# Mutating a helical minibinder against ribosomal protein bS6

The target was small ribosomal subunit protein bS6 from a Dehalococcoidia bacterium.

Target sequence: MRDYELVFIVRPDLEDEAVQGLIDRVAGLIREYGGEVKKVEPWGRRKFAYFINRYREGYYVLMQFVLNARRVADLERWLLLNEDVVRHLIVRLDEVALKAKGAPAEPAVASEAPEPEAAEVGAASTTEE

Starting binder sequence: GLKELDEEALGLVTASIDLTNEARRLGLPEEDRRDAVSLYSSFRRIFLEVFKARKEAEAAANQ

Backbone model:
Amino acid sequence: MRDYELVFIVRPDLEDEAVQGLIDRVAGLIREYGGEVKKVEPWGRRKFAYFINRYREGYYVLMQFVLNARRVADLERWLLLNEDVVRHLIVRLDEVALKAKGAPAEPAVASEAPEPEAAEVGAASTTEE
Amino acid sequence: GLKELDEEALGLVTASIDLTNEARRLGLPEEDRRDAVSLYSSFRRIFLEVFKARKEAEAAANQ
């Protein structure tokens, strides 16, 4: 089991409901393959700086998930066969975020479970300086 | 402003997606493929910071 990130771009002519259905289907596939979806973050409809497959815009979605590396190829194949997906990319988070300069410390997921002590970090002194 | 920076950062993310896919398709050496993934990761992180800052600035400006 490894941590992965998927970004995919959806055709601009799909309605929002169809886009959500596609998102739900991809998340469902990951679960069917025995994985776990950690994050789904749509970035919205965006204009491209250049044409991609004759489109000037698309809908971007970020997903982060855990999946067996053996099953990632099945997910990629599904995405390749889906004509509503203009582009996709799957990367391994552990290899990219690995100890780039010894920084294991962005427990990005944690966003720090609310530290109950409201330490001095909450003090306004940081903002006023 | 931030709106233009958001769009430029996402353009870099998009270009790095294409670069990474192309490097994989062409079977470039593993070092080059990893470099492409690293660029994607860096641009994506920058984009997310800009996106977040833009949302915060919008909230503050609308008061």

All structures and outcomes here were computed, and none was checked by experiment.

## 1. D6Y and V37L

With D6Y and V37L, binding was expected to decrease relative to the starting design. Binder D6, on helix 1, had formed a salt bridge with target R46, whereas tyrosine hydrogen-bonded to the backbone of target W43. On helix 2, L37 kept valine's contact with target V91 and added E95, and the pose shifted. Losing the charge pair may have outweighed the new contacts, but neither mutation was tested alone. Both were dropped.

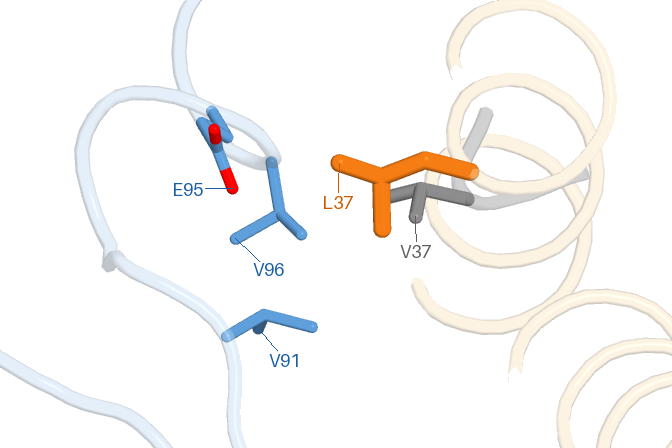
Binder V37L near target V91, E95 and V96, with the old side chain gray, the new one orange and target residues blue. Here and below, any dashes link polar atoms that lie close in one sampled model; the description keeps to bonds found in a majority of the models.

## 2. Y40F and R44H

In silico, the Y40F/R44H variant's affinity fell far below that of the starting design. Binder Y40 had lain against target V7, L89 and V91 while hydrogen-bonding to E5, and binder R44 had formed a salt bridge with the same glutamate. In the shifted pose, F40 had no lasting contact and H44 took over the hydrophobic patch. Removing both polar partners of target E5 probably unseated helix 2.

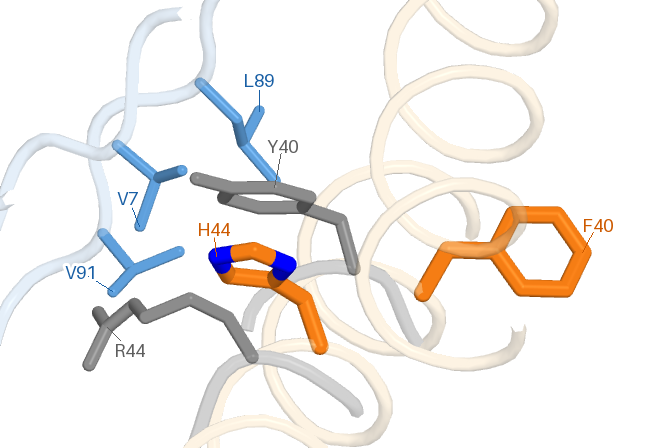
Binder R44H and Y40F near target V7, L89 and V91, with the old binder overlaid on the new pose.

## 3. I17K and F47P

In this binder, I17K with F47P was predicted to reduce binding sharply, and the complex could not be modelled reliably. Binder I17 had covered target V7 and L89, and binder F47 had rested against target W43 and R46. Lysine would bring a charge onto a nonpolar surface, while proline would disrupt the backbone hydrogen bonds of helix 2. Either could explain the loss.

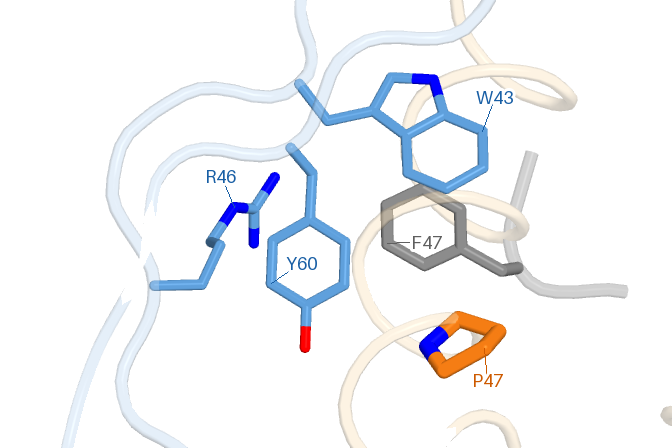
Binder F47P, overlaid on the earlier pose, near target W43, R46 and Y60.

## 4. V13A, I17P and L48F

Once V13A, I17P and L48F were introduced, binding was expected to drop steeply, with no dependable placement on the target. Binder V13 had only grazed target W43, L48 had leaned on that ring, and I17 had met target V7 and L89. A proline within helix 1 seemed the likeliest cause, although it was not isolated.

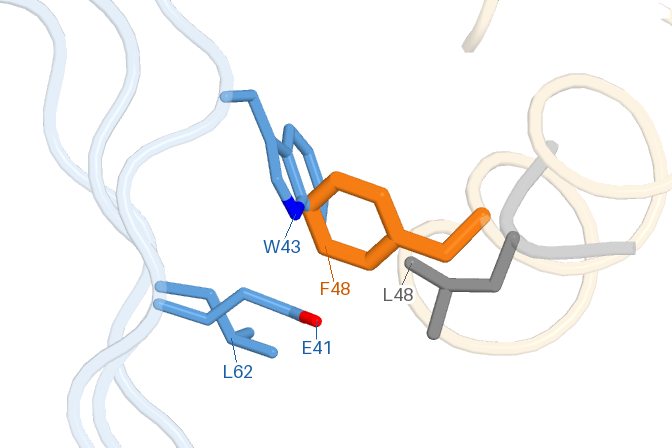
Binder L48F, overlaid on the earlier pose, near target E41, W43 and L62.

## 5. L10I, Y40F and F47K

The computed affinity of the L10I/Y40F/F47K variant declined greatly. Binder F40 still covered target V7, L89 and V91 but lacked the hydroxyl that had bonded to E5. As the pose shifted, binder I10 kept only R46 of leucine's target partners W43, R46 and Y60. Binder K47 retained target W43 but not R46, and binder L48 left W43. The losses may have compounded across the two patches.

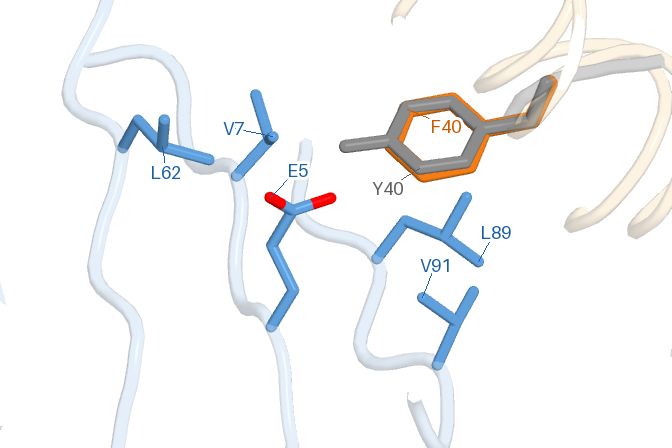
Binder Y40F among target E5, V7, L62, L89 and V91.

## 6. L10W, N21Q and R34Y

Together, L10W, N21Q and R34Y reduced predicted binding by a wide margin. Binder W10 reached target F48 but gave up W43. Binder Q21 kept the hydrogen bond to the backbone of target H88 and added one to its side chain, while binder Y34 newly met target E95 and K99. However, the pose moved and binder D18 lost its hydrogen bond to target Y50. The larger side chains may have made their contacts at the expense of overall fit.

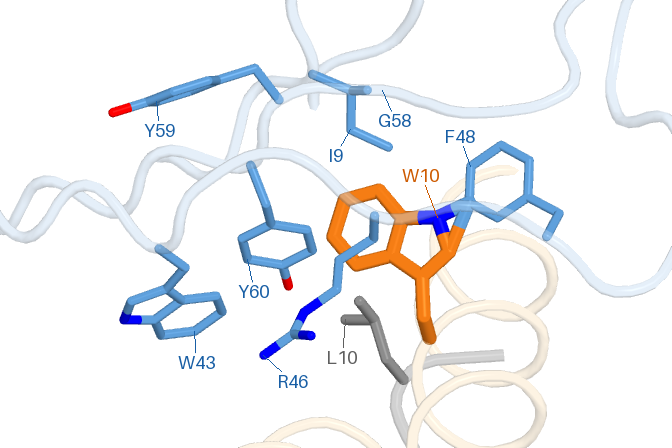
Binder L10W with nearby target residues, including W43, R46, F48 and Y60.

## 7. R34N

With R34N, binding was expected to stay about level with the starting design. Binder R34 had no persistent partner, and asparagine only brushed target E95 and K99. The pose shifted and binder F51 met target R46, without evident benefit. Position 34 appeared peripheral, and the mutation was not kept.

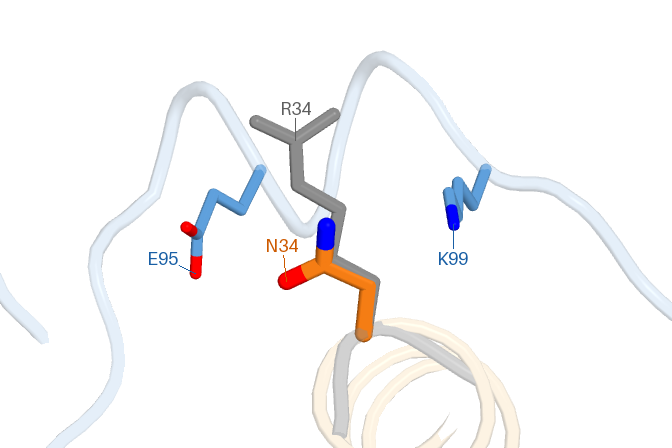
Binder R34N near target E95 and K99, with the old binder overlaid on the new pose.

## 8. R24Q and Y40L

In silico, the R24Q/Y40L variant's affinity declined severely, and its position on the target was uncertain. Binder R24 had hydrogen-bonded to the backbone of target I90, which the shorter glutamine might not reach. Leucine at binder position 40 offered neither tyrosine's ring nor its hydroxyl for target E5. Either change could have contributed.

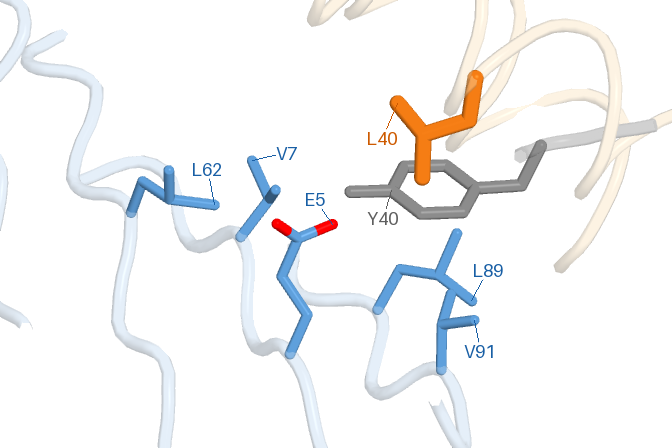
Binder Y40L with target E5, V7, L62, L89 and V91.

## 9. T14W and R24I

In this binder, T14W with R24I lowered predicted binding. Binder T14 had hydrogen-bonded to target Y60, whereas tryptophan spread over a broad target surface including I9, F48, Y60 and R87. Binder I24 lost arginine's bond to the backbone of target I90, and in the shifted pose binder D18 lost its bond to target Y50. The added packing apparently did not repay the missing hydrogen bonds. The starting sequence remained the best design so far.

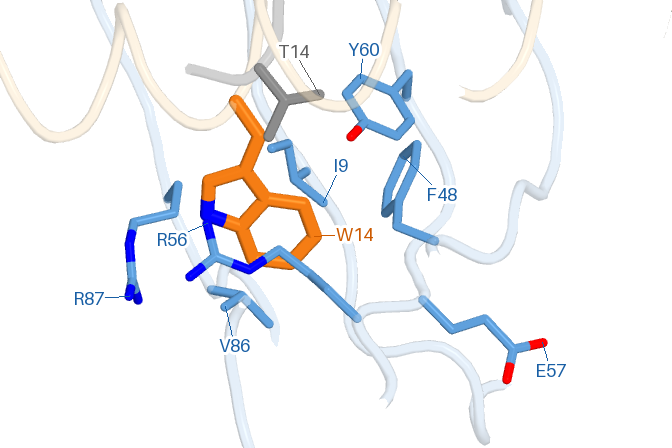
Binder T14W among target I9, F48, R56, E57, Y60, V86 and R87.

## 10. G11H and D32T

Once G11H and D32T were made, binding was expected to increase over the starting design. Where binder G11 had made no regular contact, histidine hydrogen-bonded to the backbone of target K47 and rested on the target loop residue A49. The pose shifted, and binder position 32 stayed out of contact. The histidine offered the more visible explanation, though D32T could have helped indirectly. Both mutations were carried forward.

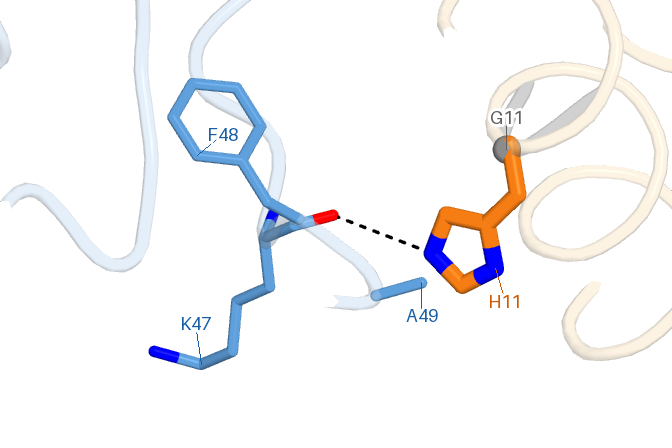
Binder G11H beside target K47, F48 and A49.

## 11. L10V and Y40R

The modelled affinity of the L10V/Y40R variant fell far below that of the best design so far, and no trustworthy complex emerged. Valine may have been too short to span target W43, R46 and Y60 as binder L10 had. Arginine at binder position 40 could in principle pair with target E5, but would also put a charge where tyrosine's ring had covered V7, L89 and V91.

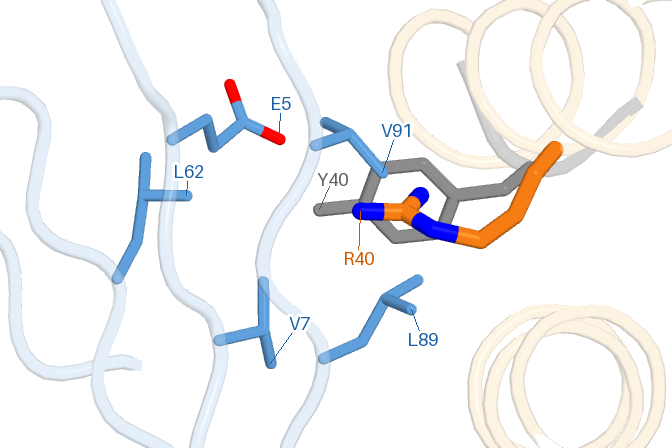
Binder Y40R, overlaid on the earlier pose, near target E5, V7, L62, L89 and V91.

## 12. L10I

On its own, L10I left predicted binding essentially unaltered. Isoleucine touched target W43, R46 and Y60 just as leucine had, and with a shift in pose binder H11 also met target F48. The site seemed to accept either isomer, suggesting that the loss in variant 5 owed more to Y40F or F47K. The best design so far was unchanged.

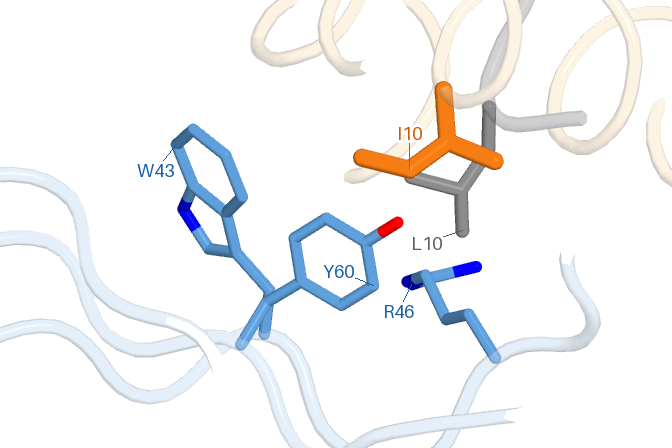
Binder L10I against target W43, R46 and Y60.

## 13. E8R and L10I

With E8R and L10I together, binding was expected to rise above that of the best design so far. The pose shifted, but binder I10 again met target W43, R46 and Y60. Since L10I alone had been neutral, the gain pointed to E8R, at least alongside isoleucine. Neither residue at binder position 8 held a contact with the target, so the contacts did not explain the result. Both mutations were kept.

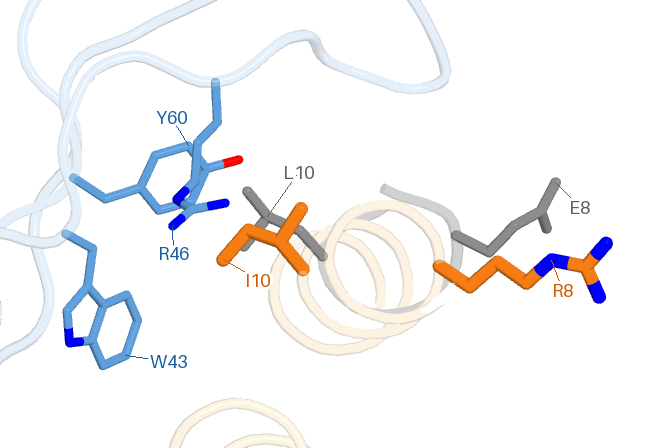
Binder L10I and E8R with target W43, R46 and Y60.

## 14. S41L

In silico, the S41L variant's affinity improved over the best design so far. Binder S41 had touched target V96 in the starting design but by now had no consistent partner. Leucine lightly brushed target V91, L93 and V96. A larger nonpolar side chain probably suited this hydrophobic surface even without tight packing, and leucine also favors helices more than serine does. S41L was carried forward.

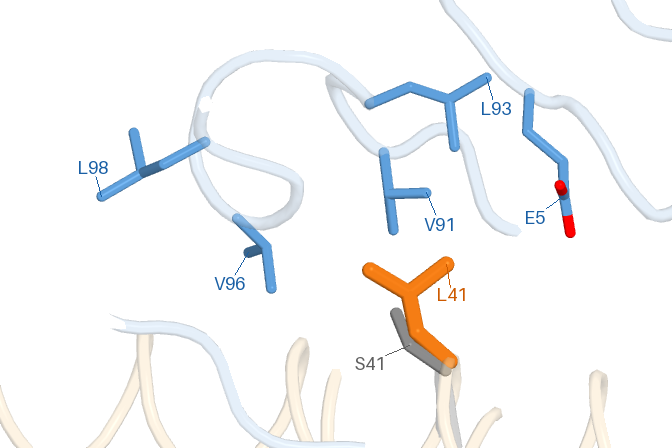
Binder S41L near target E5, V91, L93, V96 and L98.

## 15. L5A and E49A

In this binder, L5A with E49A made no appreciable difference to predicted binding. Neither binder position engaged the target consistently before or after the change, which probably explained why trimming both side chains was tolerated. The variant was not adopted.

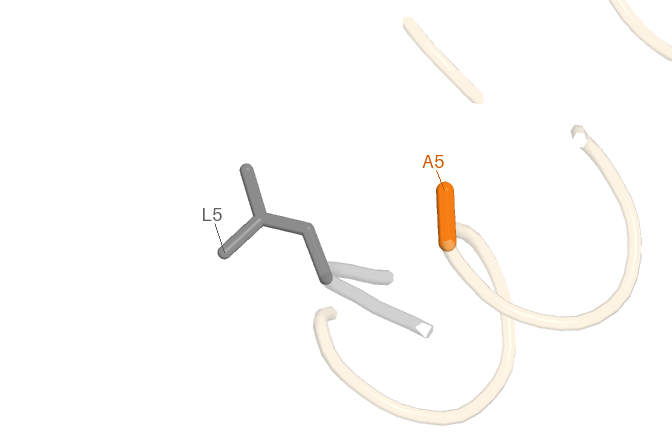
Binder L5A, with no target residue close enough to be drawn.

## 16. R44I

Once R44I was introduced, binding was expected to decrease relative to the best design so far. Isoleucine kept the contact with target W43 but lost arginine's salt bridge and packing with target E5. Binder Y40 also stopped packing against E5, while binder H11 gained target F48. This single mutation suggested that position 44 needed arginine's charge and reach as well as nonpolar bulk. R44 was retained.

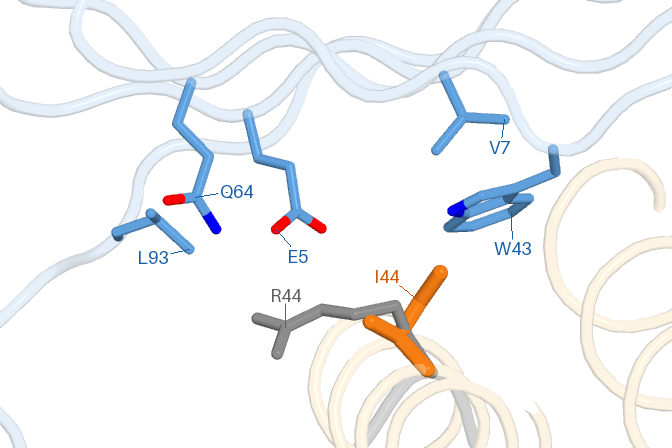
Binder R44I among target E5, V7, W43, Q64 and L93.

## 17. I17F and R44W

The I17F/R44W variant's computed affinity dropped steeply, and the binder could not be placed with any certainty. Tryptophan could not reproduce the salt bridge from binder R44 to target E5. Phenylalanine may also have been too bulky where binder I17 had fitted against target V7 and L89. The two effects could not be separated.

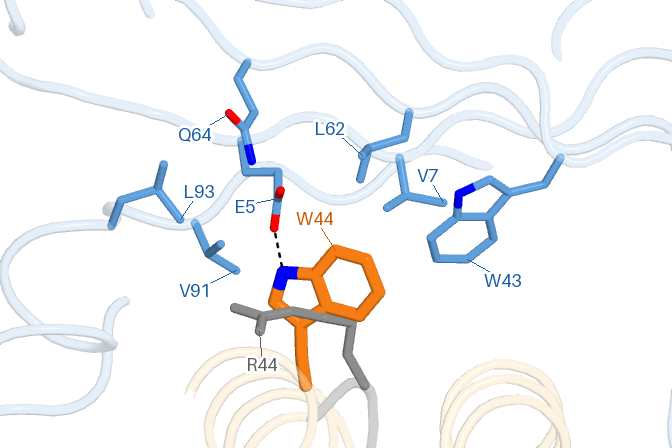
Binder R44W with surrounding target residues, including E5, V7, W43 and V91.

## 18. H11M, Y40Q and L41Y

In combination, H11M, Y40Q and L41Y greatly reduced predicted binding. Binder M11 stayed on target A49 but lost the backbone hydrogen bond to K47. Binder Q40 touched only target L89, giving up E5, V7 and V91, although binder Y41 sat more fully on target V91, L93 and V96 than leucine had. Elsewhere, binder R44 moved from target W43 toward V7 and the E5 backbone, and binder R24 lost its bond to target I90. The new packing apparently could not offset these losses.

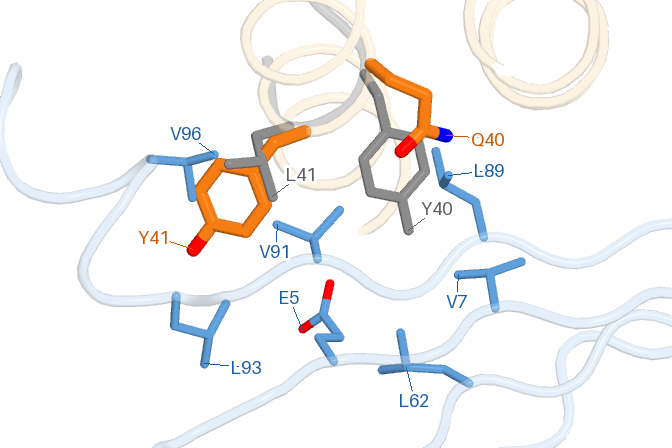
Binder Y40Q and L41Y with target E5, V7, L62, L89, V91, L93 and V96.

## 19. L48T, E49A and K52E

With L48T, E49A and K52E, binding was expected to increase over the best design so far. Binder L48 had leaned on target W43, whereas threonine only skimmed E41 and W43. Binder A49 stayed out of contact, and binder E52 brought a negative charge close to target E41, normally an unfavorable pairing. These contacts did not account for the gain, and no single mutation could be credited. All three were kept.

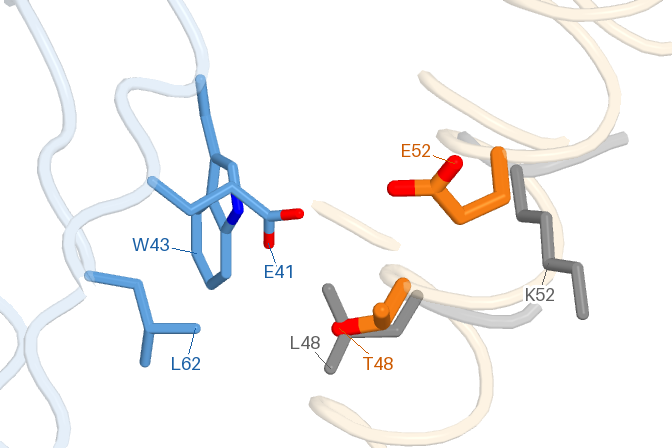
Binder L48T and K52E near target E41, W43 and L62.

## The resulting design and the target's preferences

Variant 19 was the best design overall, predicted to bind far better than the start and with a confidently modelled interface. It carried E8R, L10I, G11H, D32T, S41L, L48T, E49A and K52E.

Final binder sequence: GLKELDERAIHLVTASIDLTNEARRLGLPEETRRDAVSLYLSFRRIFTAVFEARKEAEAAANQ

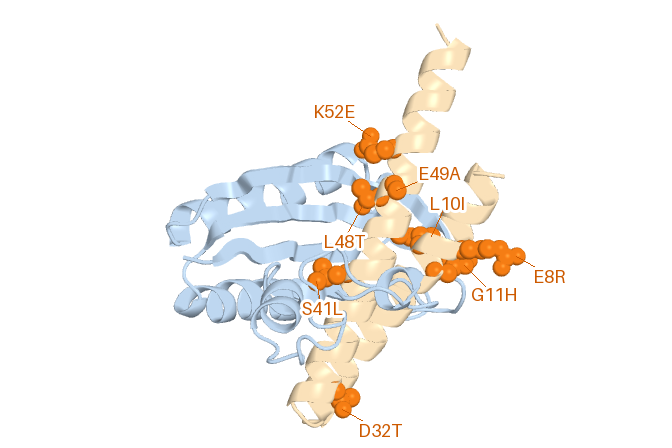
The final complex, with the target pale blue, the binder pale orange and side chains that differ from the start as orange spheres.

The predictions favored a binder that covered the target's hydrophobic strand residues V7, L89 and V91 with I17, T20, V37 and Y40, and satisfied target E5 with the Y40 hydroxyl and the R44 charge. Every variant that replaced Y40 or I17 fared far worse, although each carried other mutations too. At the patch formed by target W43, R46 and Y60, they favored leucine or isoleucine at binder position 10, alongside the aromatic F47. Leucine was preferred to serine at binder position 41, beside target V91, L93 and V96.

Around this core, the favored designs kept polar side chains with specific partners. Binder D6 and D18 paired with target R46 and R87, binder T14 and D18 hydrogen-bonded to target Y60 and Y50, and binder H11, N21 and R24 bonded to the target's backbone. The predictions argued against prolines within the helices, charges on the hydrophobic patch, and bulky residues that added packing while hydrogen bonds or salt bridges were lost. They favored preserving the core's chemistry and varying the positions at its edge and beyond.